# Substitutions in a nanobody against a DUF6973 protein

The target was a DUF6973 domain-containing protein from Enterobacterales.

Target sequence: MALEEHYEDYKNLSKQITESEKVFFVNDPYSIPIIHSAAQEASNETKRLFGINGHNDLSDAFRHCYFAAMLSRNLGYYDALDYLNAHESSPNNPIREKRMDTQNNYIGADIGRTQKRNSELSAMCFQAAQGGKLALY

Starting nanobody, numbered sequentially: EVQLVESGGGLVQPGRSLTLSCAASGFTFRILTEGWYRQAPGKQRELVAAINTQRANYADSVKGRFTISRDNAKNSIYLQMNSLRPEDTALYYCAAYALLGGIIPLYWGQGTQVTVSS

A model of the two together, with the target as the first chain:
């Protein structure tokens, strides 16, 4: 879906969610404020570090990494991946963007297993971005 | 029409307690979860606590000091704030996440000011 290509895809739950996200949220409603809050923090930190919330660029790769890291720390690795896969599951999601986002979500979820505070998770994702470790379009 | 009305804010000294209340009305659709957010001047709004029928969760900065609860008969949620600190000073908002078709709309109250000053 075209909206999933935009730099703020995670943070606006008033926009159309995927059917898999709806099922996730109905089965696990306590996660909704956690996911929403993490999306806002990821967007704010991306703008702070890169000056923009871009689409399919390095800032977008960082944002996915950092968002996934916070979810993995806060929800647990497997529940975070379940949500992230649900988020990426739109049948209209371009395959190249889905592959990029999924890879960065995995990298971020692994980083989140370290259980570090936000500033450290952000630094780790930033180092991954600057070091060429994150997927780009 | 959906309304969330907060009350209970005020000026208190560090170490004291306050209880915030939020009365909900006008919901004709399913509420999935409810919570409290806060916003200090010049800062981003942040999640403080959330509750649903199964459990509650808390921001790390308030864990052990704040308790969220729900009274279903009064359609209300509460935030018991103990051991208040100057950094808890903020406008506190009640929030509700609902399910409406294919979206999760977020509803806000007007906010109630909490000021912790020595």
């Amino acid at each position: 879906m075209a909206l999933e290509e935009h730099y703020e895809d995670y943070k606006n739950l008033s926009k159309q969610i995927t059917e898999s996200e709806k099922v996730f949220f109905v089965n696990d409603p306590y996660s909704i404020p956690i996911i929403h809050s993490a999306a806002q923090e990821a967007s704010n930190e991306t703008k702070r570090l890169f000056g923009i919330n871009g689409h399919n660029d390095l800032s977008d790769a960082f944002r996915h990494c950092y968002f996934a890291a916070m979810l993995s720390r806060n929800l647990g690795y497997y529940d975070a991946l379940d949500y992230l896969n649900a988020h990426e599951s739109s049948p209209n999601n371009p395959i190249r963007e889905k592959r990029m986002d999924t890879q960065n979500n995995y990298i971020g979820a692994d980083i989140g297993r370290t259980q570090k505070r936000n500033s450290e998770l952000s630094a780790m994702c930033f180092q991954a971005a600057q070091g060429g470790k994150l997927a780009l379009y | 029409e959906v309304q969330l009305v907060e009350s209970g804010g005020g000026l208190v000294q560090p170490g004291r307690s306050l209880t915030l209340s939020c009365a909900a009305s006008g919901f004709t659709f399913r509420i999935l979860t409810e919570g409290w957010y806060r916003q200090a001047p010049g800062k981003q709004r942040e999640l403080v606590a959330a509750i649903n029928t199964q459990r509650a969760n808390y921001a790390d900065s308030v864990k052990g000091r704040f308790t969220i609860s729900r009274d279903n008969a009064k359609n209300s949620i509460y935030l018991q704030m103990n051991s208040l600190r100057p950094e808890d000073t903020a406008l506190y908002y009640c929030a509700a996440y609902a399910l409406l078709g294919g979206i999760i709309p977020l509803y806000w109250g007007q906010g109630t000011q909490v000021t912790v000053s020595s």

Every structure and outcome here came from prediction, and none was measured.

Candidate 1. In the binder's CDR2, asparagine 57, which lay against target Ile34, was changed to phenylalanine. The candidate ranked higher and became the running best. The ring reached target Tyr30 as well as Ile34, probably covering this hydrophobic patch better than a small amide could.

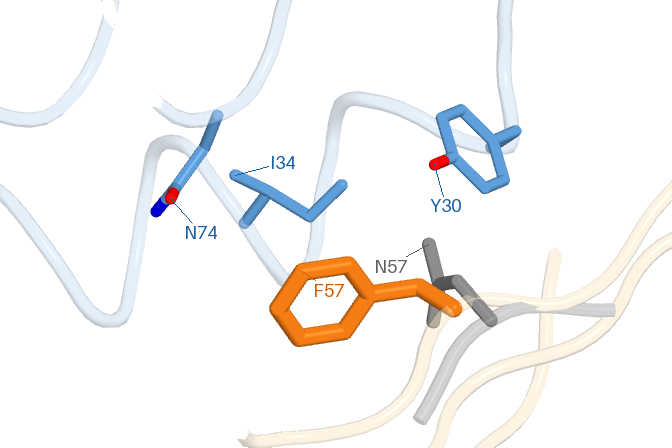
Asparagine 57 (gray) to phenylalanine (orange), with target Tyr30, Ile34 and Asn74 (blue). The close-ups each come from a single predicted structure, whose polar contacts are dashed; the text goes by what most predictions agree on, which may be fewer bonds.

Candidate 2. Leucine 99 to glutamine altered a CDR3 residue resting on target Lys22. This was predicted to be deleterious. The glutamine only grazed target Val26 and the binder shifted, suggesting that a nonpolar side chain better suited the lysine's hydrocarbon stem.

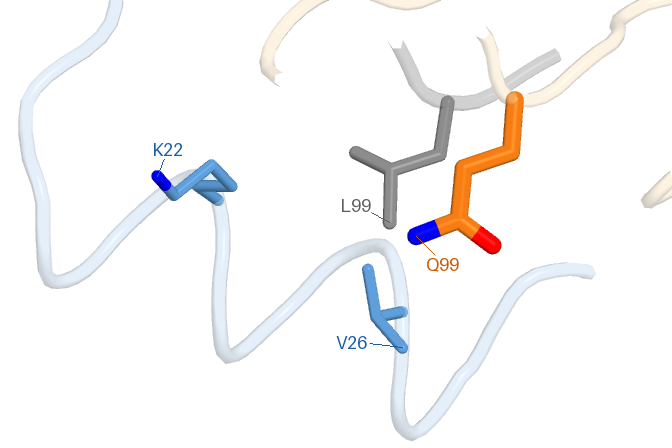
Leucine 99 to glutamine, with target Lys22 and Val26.

Candidate 3. Leucine 32 to arginine and threonine 33 to tyrosine changed CDR1 where it met target Pro29, Ile32 and Pro33. Leucine 99 to tryptophan and isoleucine 104 to histidine changed CDR3 beside target Ser14, Ile17, Lys22 and Phe25. The set ranked far lower. No reliable complex emerged, perhaps because the larger side chains crowded the interface.

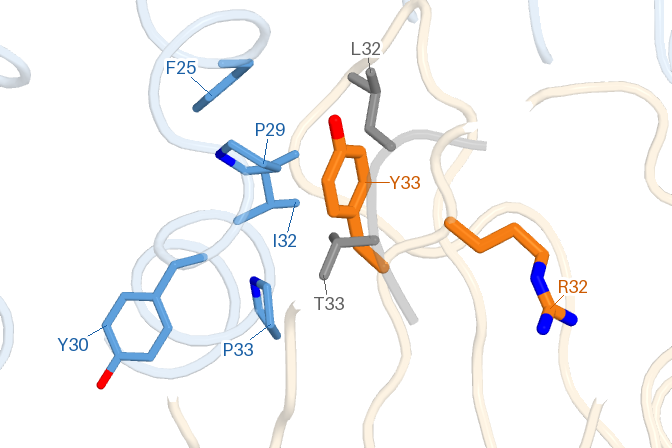
Threonine 33 to tyrosine and leucine 32 to arginine, with target Pro29, Ile32 and Pro33.

Candidate 4. Alanine 50 to tyrosine, arginine 55 to serine, tyrosine 97 to phenylalanine and leucine 106 to asparagine came together. On the target, the originals respectively touched Pro33, formed a salt bridge with Asp28, hydrogen-bonded to His36 and touched Tyr10. The prediction was strongly deleterious, with no dependable placement. Removing two polar bonding groups may have contributed.

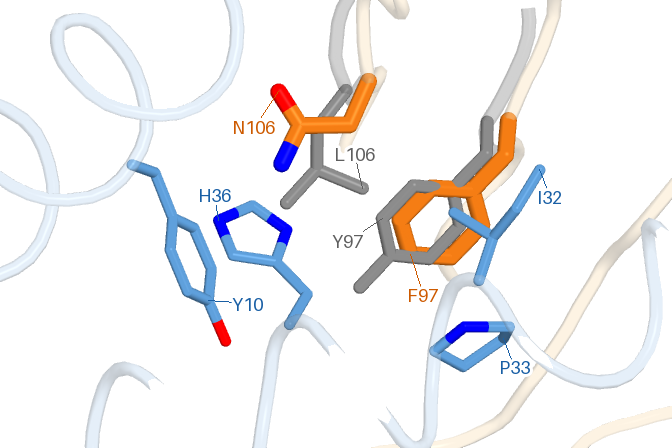
Tyrosine 97 to phenylalanine and leucine 106 to asparagine, overlaid on the earlier complex, with target Tyr10 and His36.

Candidate 5. Glycine 102 to leucine added a side chain where CDR3 had only brushed target Ile17. It ranked higher and was carried forward. The leucine met target Gln16, Ile17, Glu19 and Lys22, and its backbone hydrogen-bonded to that of Ile17. It likely filled unused space.

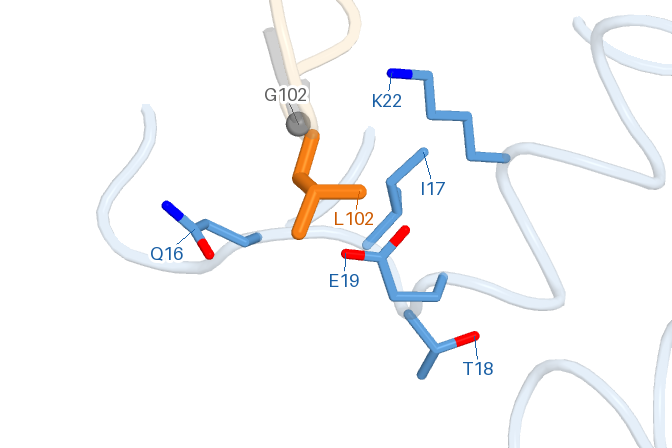
Glycine 102 to leucine, with target Gln16, Ile17, Glu19 and Lys22.

Candidate 6. Threonine 33 to alanine trimmed a residue touching target Pro29, Ile32 and Pro33. Predicted to be neutral, it was not adopted. Only the Pro33 contact remained, so the others apparently added little.

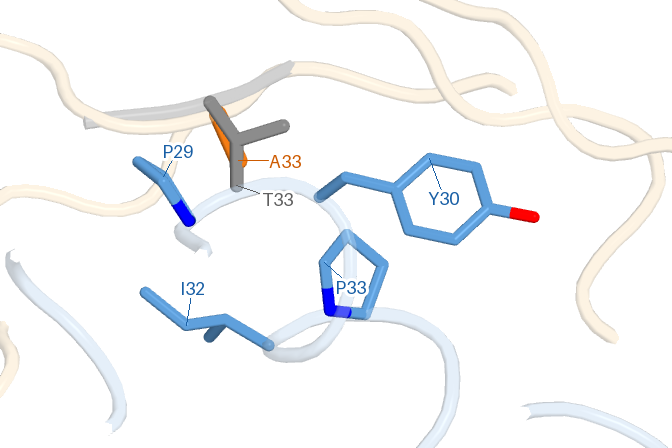
Threonine 33 to alanine, with target Pro29, Ile32 and Pro33.

Candidate 7. Leucine 99 to isoleucine, at target Lys22, accompanied isoleucine 104 to leucine, at target Ile17, Phe25 and Ile32. The pair ranked far lower. Binder Ile99 kept its partner, while Leu104 gained a backbone hydrogen bond to target Lys15 but left Ile17. Since both swaps exchanged isomers, shape probably mattered.

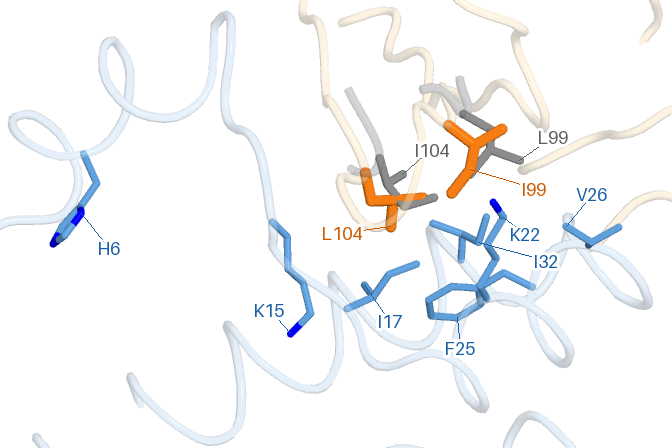
Isoleucine 104 to leucine and leucine 99 to isoleucine, with target Ile17, Lys22 and Phe25.

Candidate 8. Threonine 33 to alanine, beside target Pro29, Ile32 and Pro33, was paired with leucine 106 to serine, where CDR3 skimmed target Tyr7, Tyr10 and His36. This ranked far lower, and the binder could not be placed reliably. Alanine alone had been neutral, implicating the serine or the combination, though such light contacts did not explain the drop.

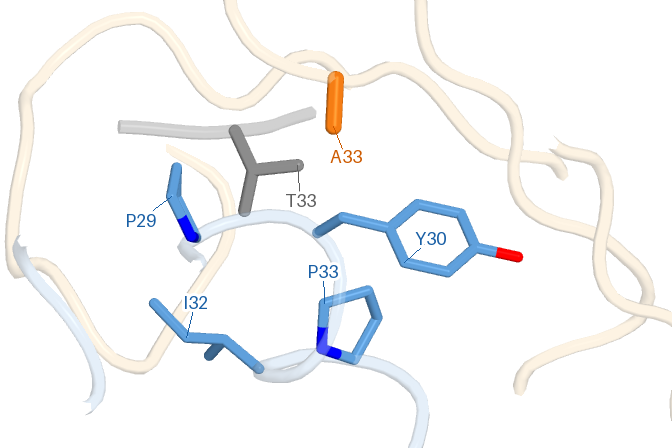
Threonine 33 to alanine, with target Pro29, Tyr30, Ile32 and Pro33.

Candidate 9. Arginine 55 to leucine and tyrosine 97 to histidine replaced the polar partners of target Asp28 and His36. Together they were predicted to be strongly deleterious. Both new residues kept their packing, but the salt bridge and hydrogen bond vanished. Either loss could have been responsible.

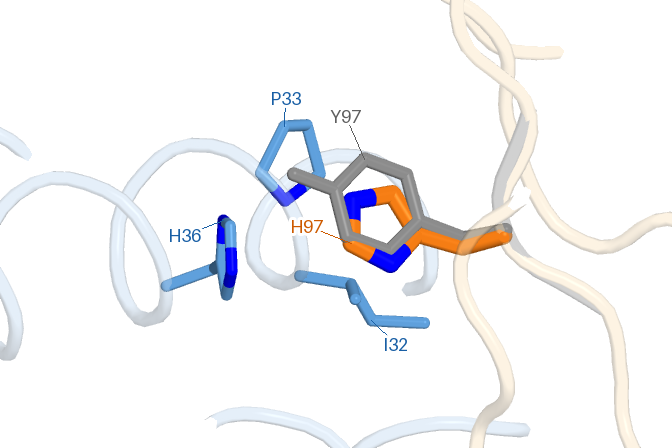
Tyrosine 97 to histidine, with target Ile32, Pro33 and His36.

Candidate 10. Isoleucine 104 to leucine was tested alone, at the contact with target Ile17, Phe25 and Ile32. It ranked far lower, enough to account for candidate 7. Despite new backbone hydrogen bonds, position 104 lost target Ile17 and binder Leu102 lost target Gln16. Leucine's branching seemed to fit this version of the loop poorly.

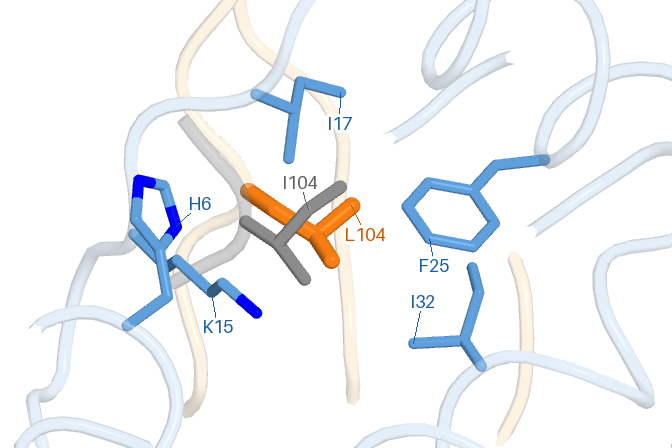
Isoleucine 104 to leucine, with target Ile17, Phe25 and Ile32.

Candidate 11. Arginine 55 to leucine, glycine 101 to aspartate, isoleucine 104 to phenylalanine and leucine 106 to valine were combined. Their former target partners included Asp28, Lys22, Ile17 and, faintly, Tyr10, respectively. The candidate ranked far lower and gave no trustworthy complex. Lost charge pairing or excess bulk at 104 was a plausible cause.

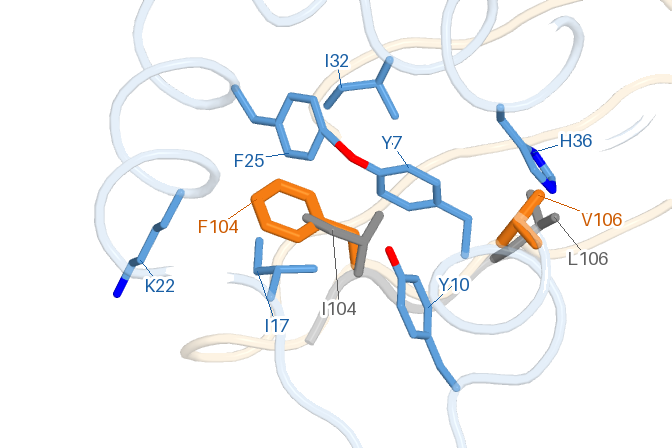
Isoleucine 104 to phenylalanine and leucine 106 to valine, with target Tyr10, Ile17 and Phe25.

Candidate 12. Asparagine 52 to serine, arginine 55 to lysine and alanine 56 to threonine changed CDR2 around target Tyr30 and Asp28, while leucine 106 to serine replaced a glancing contact near target Tyr10. The set ranked higher and became the running best. Binder Lys55 preserved the salt bridge, Ser52 added target Pro29, Thr56 stayed peripheral and Ser106 had no consistent partner. No single substitution could be credited, but serine 106 was evidently tolerable here.

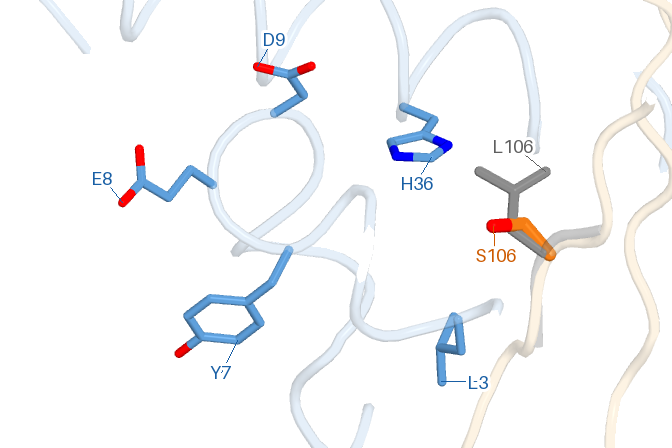
Leucine 106 to serine, with target Tyr7 and His36.

Candidate 13. Threonine 33 to alanine, at target Pro29, Ile32 and Pro33, joined proline 105 to lysine, at a CDR3 position without lasting contacts. The pair was predicted to be beneficial, and both were kept. The alanine retained target Pro33, the lysine reached target Ser14, and binder Leu99 gained target Ile17. Removing proline may have let the loop settle along the target's strand, although that change was never isolated.

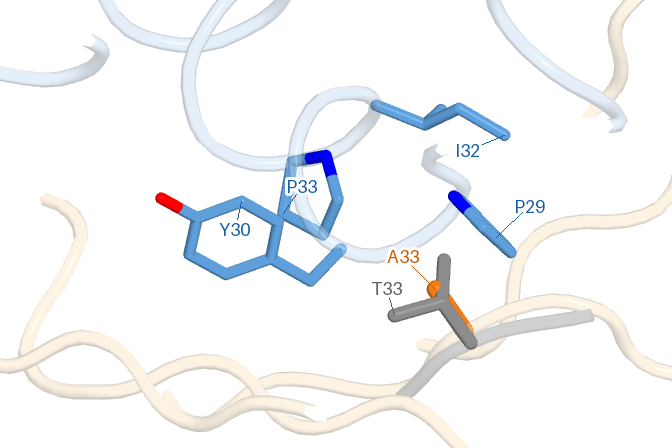
Threonine 33 to alanine, with target Pro29, Ile32 and Pro33.

Candidate 14. Isoleucine 104 to leucine replaced a residue now touching target Lys15, Ile17 and Ile32. It ranked about level, and the running best stood. The leucine kept the backbone bond to target Lys15 and contacted Leu13, Phe25 and Ile32. Its earlier penalty apparently depended on the surrounding sequence.

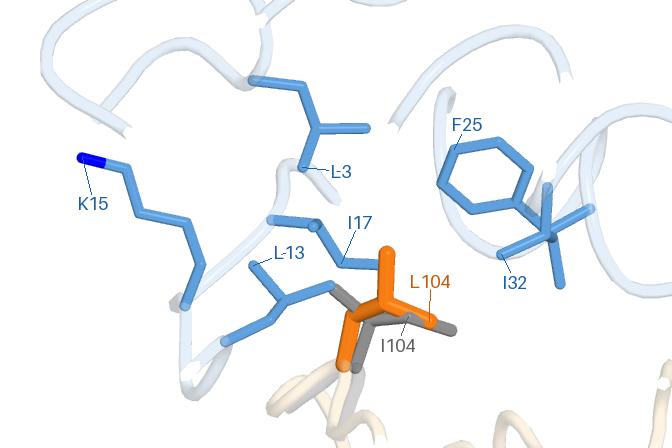
Isoleucine 104 to leucine, with target Leu13, Lys15, Phe25 and Ile32.

Candidate 15. Glycine 101 to aspartate, isoleucine 103 to alanine, isoleucine 104 to valine and serine 106 to leucine altered CDR3 along target Tyr10, Leu13 through Ile17, Lys22 and Ile32. The result ranked far lower. The loop's backbone bonds survived, but binder Ala103 scarcely reached the strand, Val104 lost target Ile32, and Leu106 lacked serine's hydrogen bond to target Tyr10. These losses may have added up.

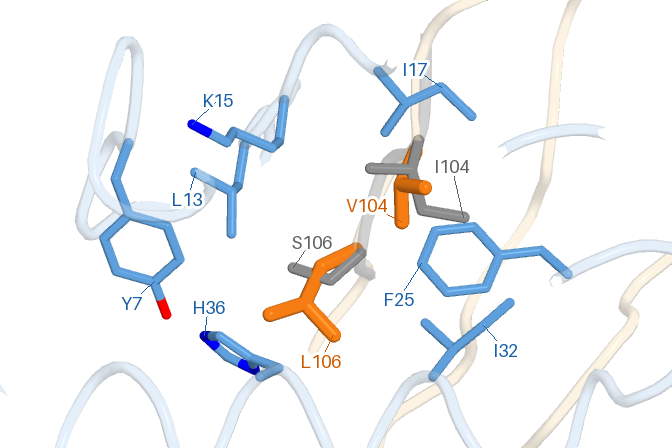
Isoleucine 104 to valine and serine 106 to leucine, with target Leu13, Ile17 and Ile32.

Candidate 16. Isoleucine 104 to threonine placed a hydroxyl where the binder met target Lys15, Ile17 and Ile32. It was predicted to be deleterious. Threonine added hydrogen bonds to target His36 and the Lys15 backbone but lost Ile32. The polar gains probably did not repay the lost hydrophobic burial.

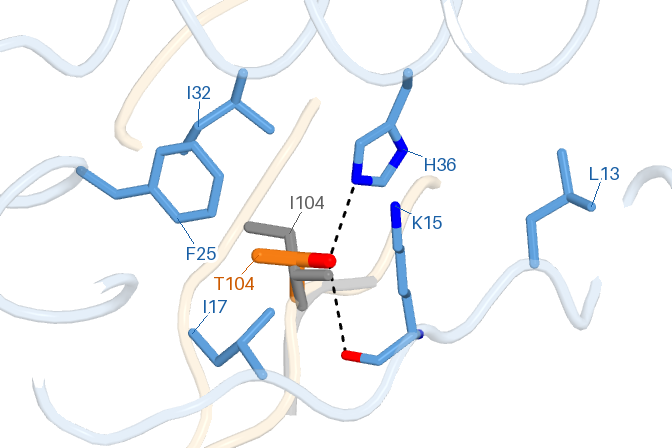
Isoleucine 104 to threonine, with target Lys15, Ile32 and His36.

Candidate 17. Leucine 32 to isoleucine and serine 52 to leucine changed contacts with target Pro29, Tyr30 and Ile32, while isoleucine 103 to tyrosine and lysine 105 to histidine changed those with target Ser14 through Gln16. The combination ranked far lower. The histidine hydrogen-bonded to target Ser14, but binder Leu99 and Leu102 stopped packing against target Ile17, suggesting a poorer fit for CDR3.

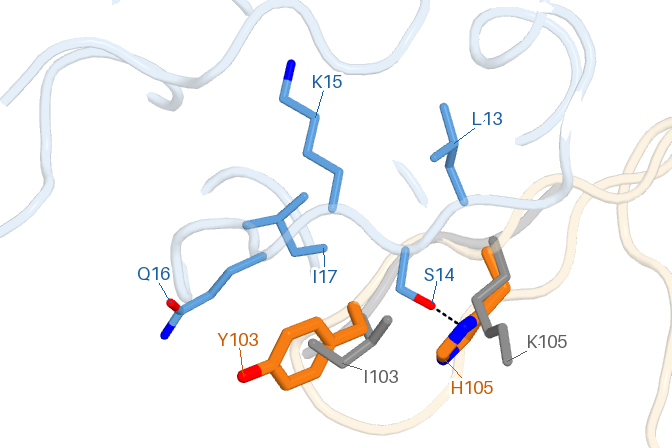
Isoleucine 103 to tyrosine and lysine 105 to histidine, with target Ser14, Lys15 and Gln16.

Candidate 13 was the overall best, ranking far higher than the start with a confidently predicted interface. It carried Ala33, Ser52, Lys55, Thr56, Phe57, Leu102, Lys105 and Ser106.

Final sequence: EVQLVESGGGLVQPGRSLTLSCAASGFTFRILAEGWYRQAPGKQRELVAAISTQKTFYADSVKGRFTISRDNAKNSIYLQMNSLRPEDTALYYCAAYALLGLIIKSYWGQGTQVTVSS

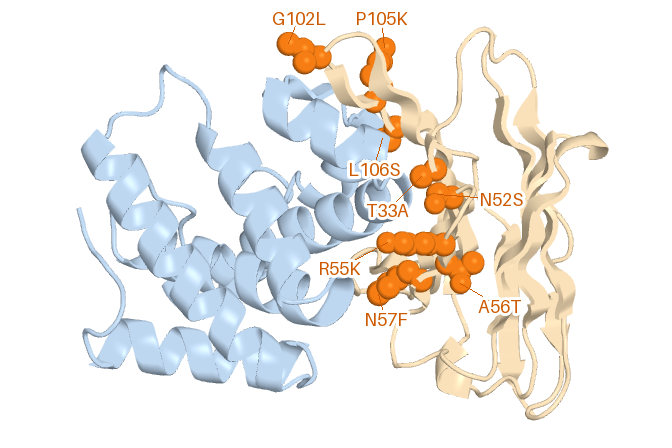
The final complex, with the target pale blue, the binder pale orange and the substituted side chains as orange spheres.

The predictions favored a CDR3 running along target Leu13 through Ile17, held by backbone hydrogen bonds and aliphatic side chains: binder Leu99, Leu102, Ile103 and Ile104. Isoleucine was the most dependable choice at 104, where leucine matched it only in the later background. Binder Ala33 and Ser106 also depended on context, faring badly as a pair before appearing together in the best design.

Around target Asp28 through His36, the favored binder had an aromatic residue at 57, a positive charge at 55, a hydrogen-bonding tyrosine at 97 and small residues at 33, 50 and 52. Of these, only the gain at 57 was shown by a single substitution. The predictions argued against polar replacements at 99 or 104, several bulky additions at once, and giving up the bonds to target Asp28 and His36 together.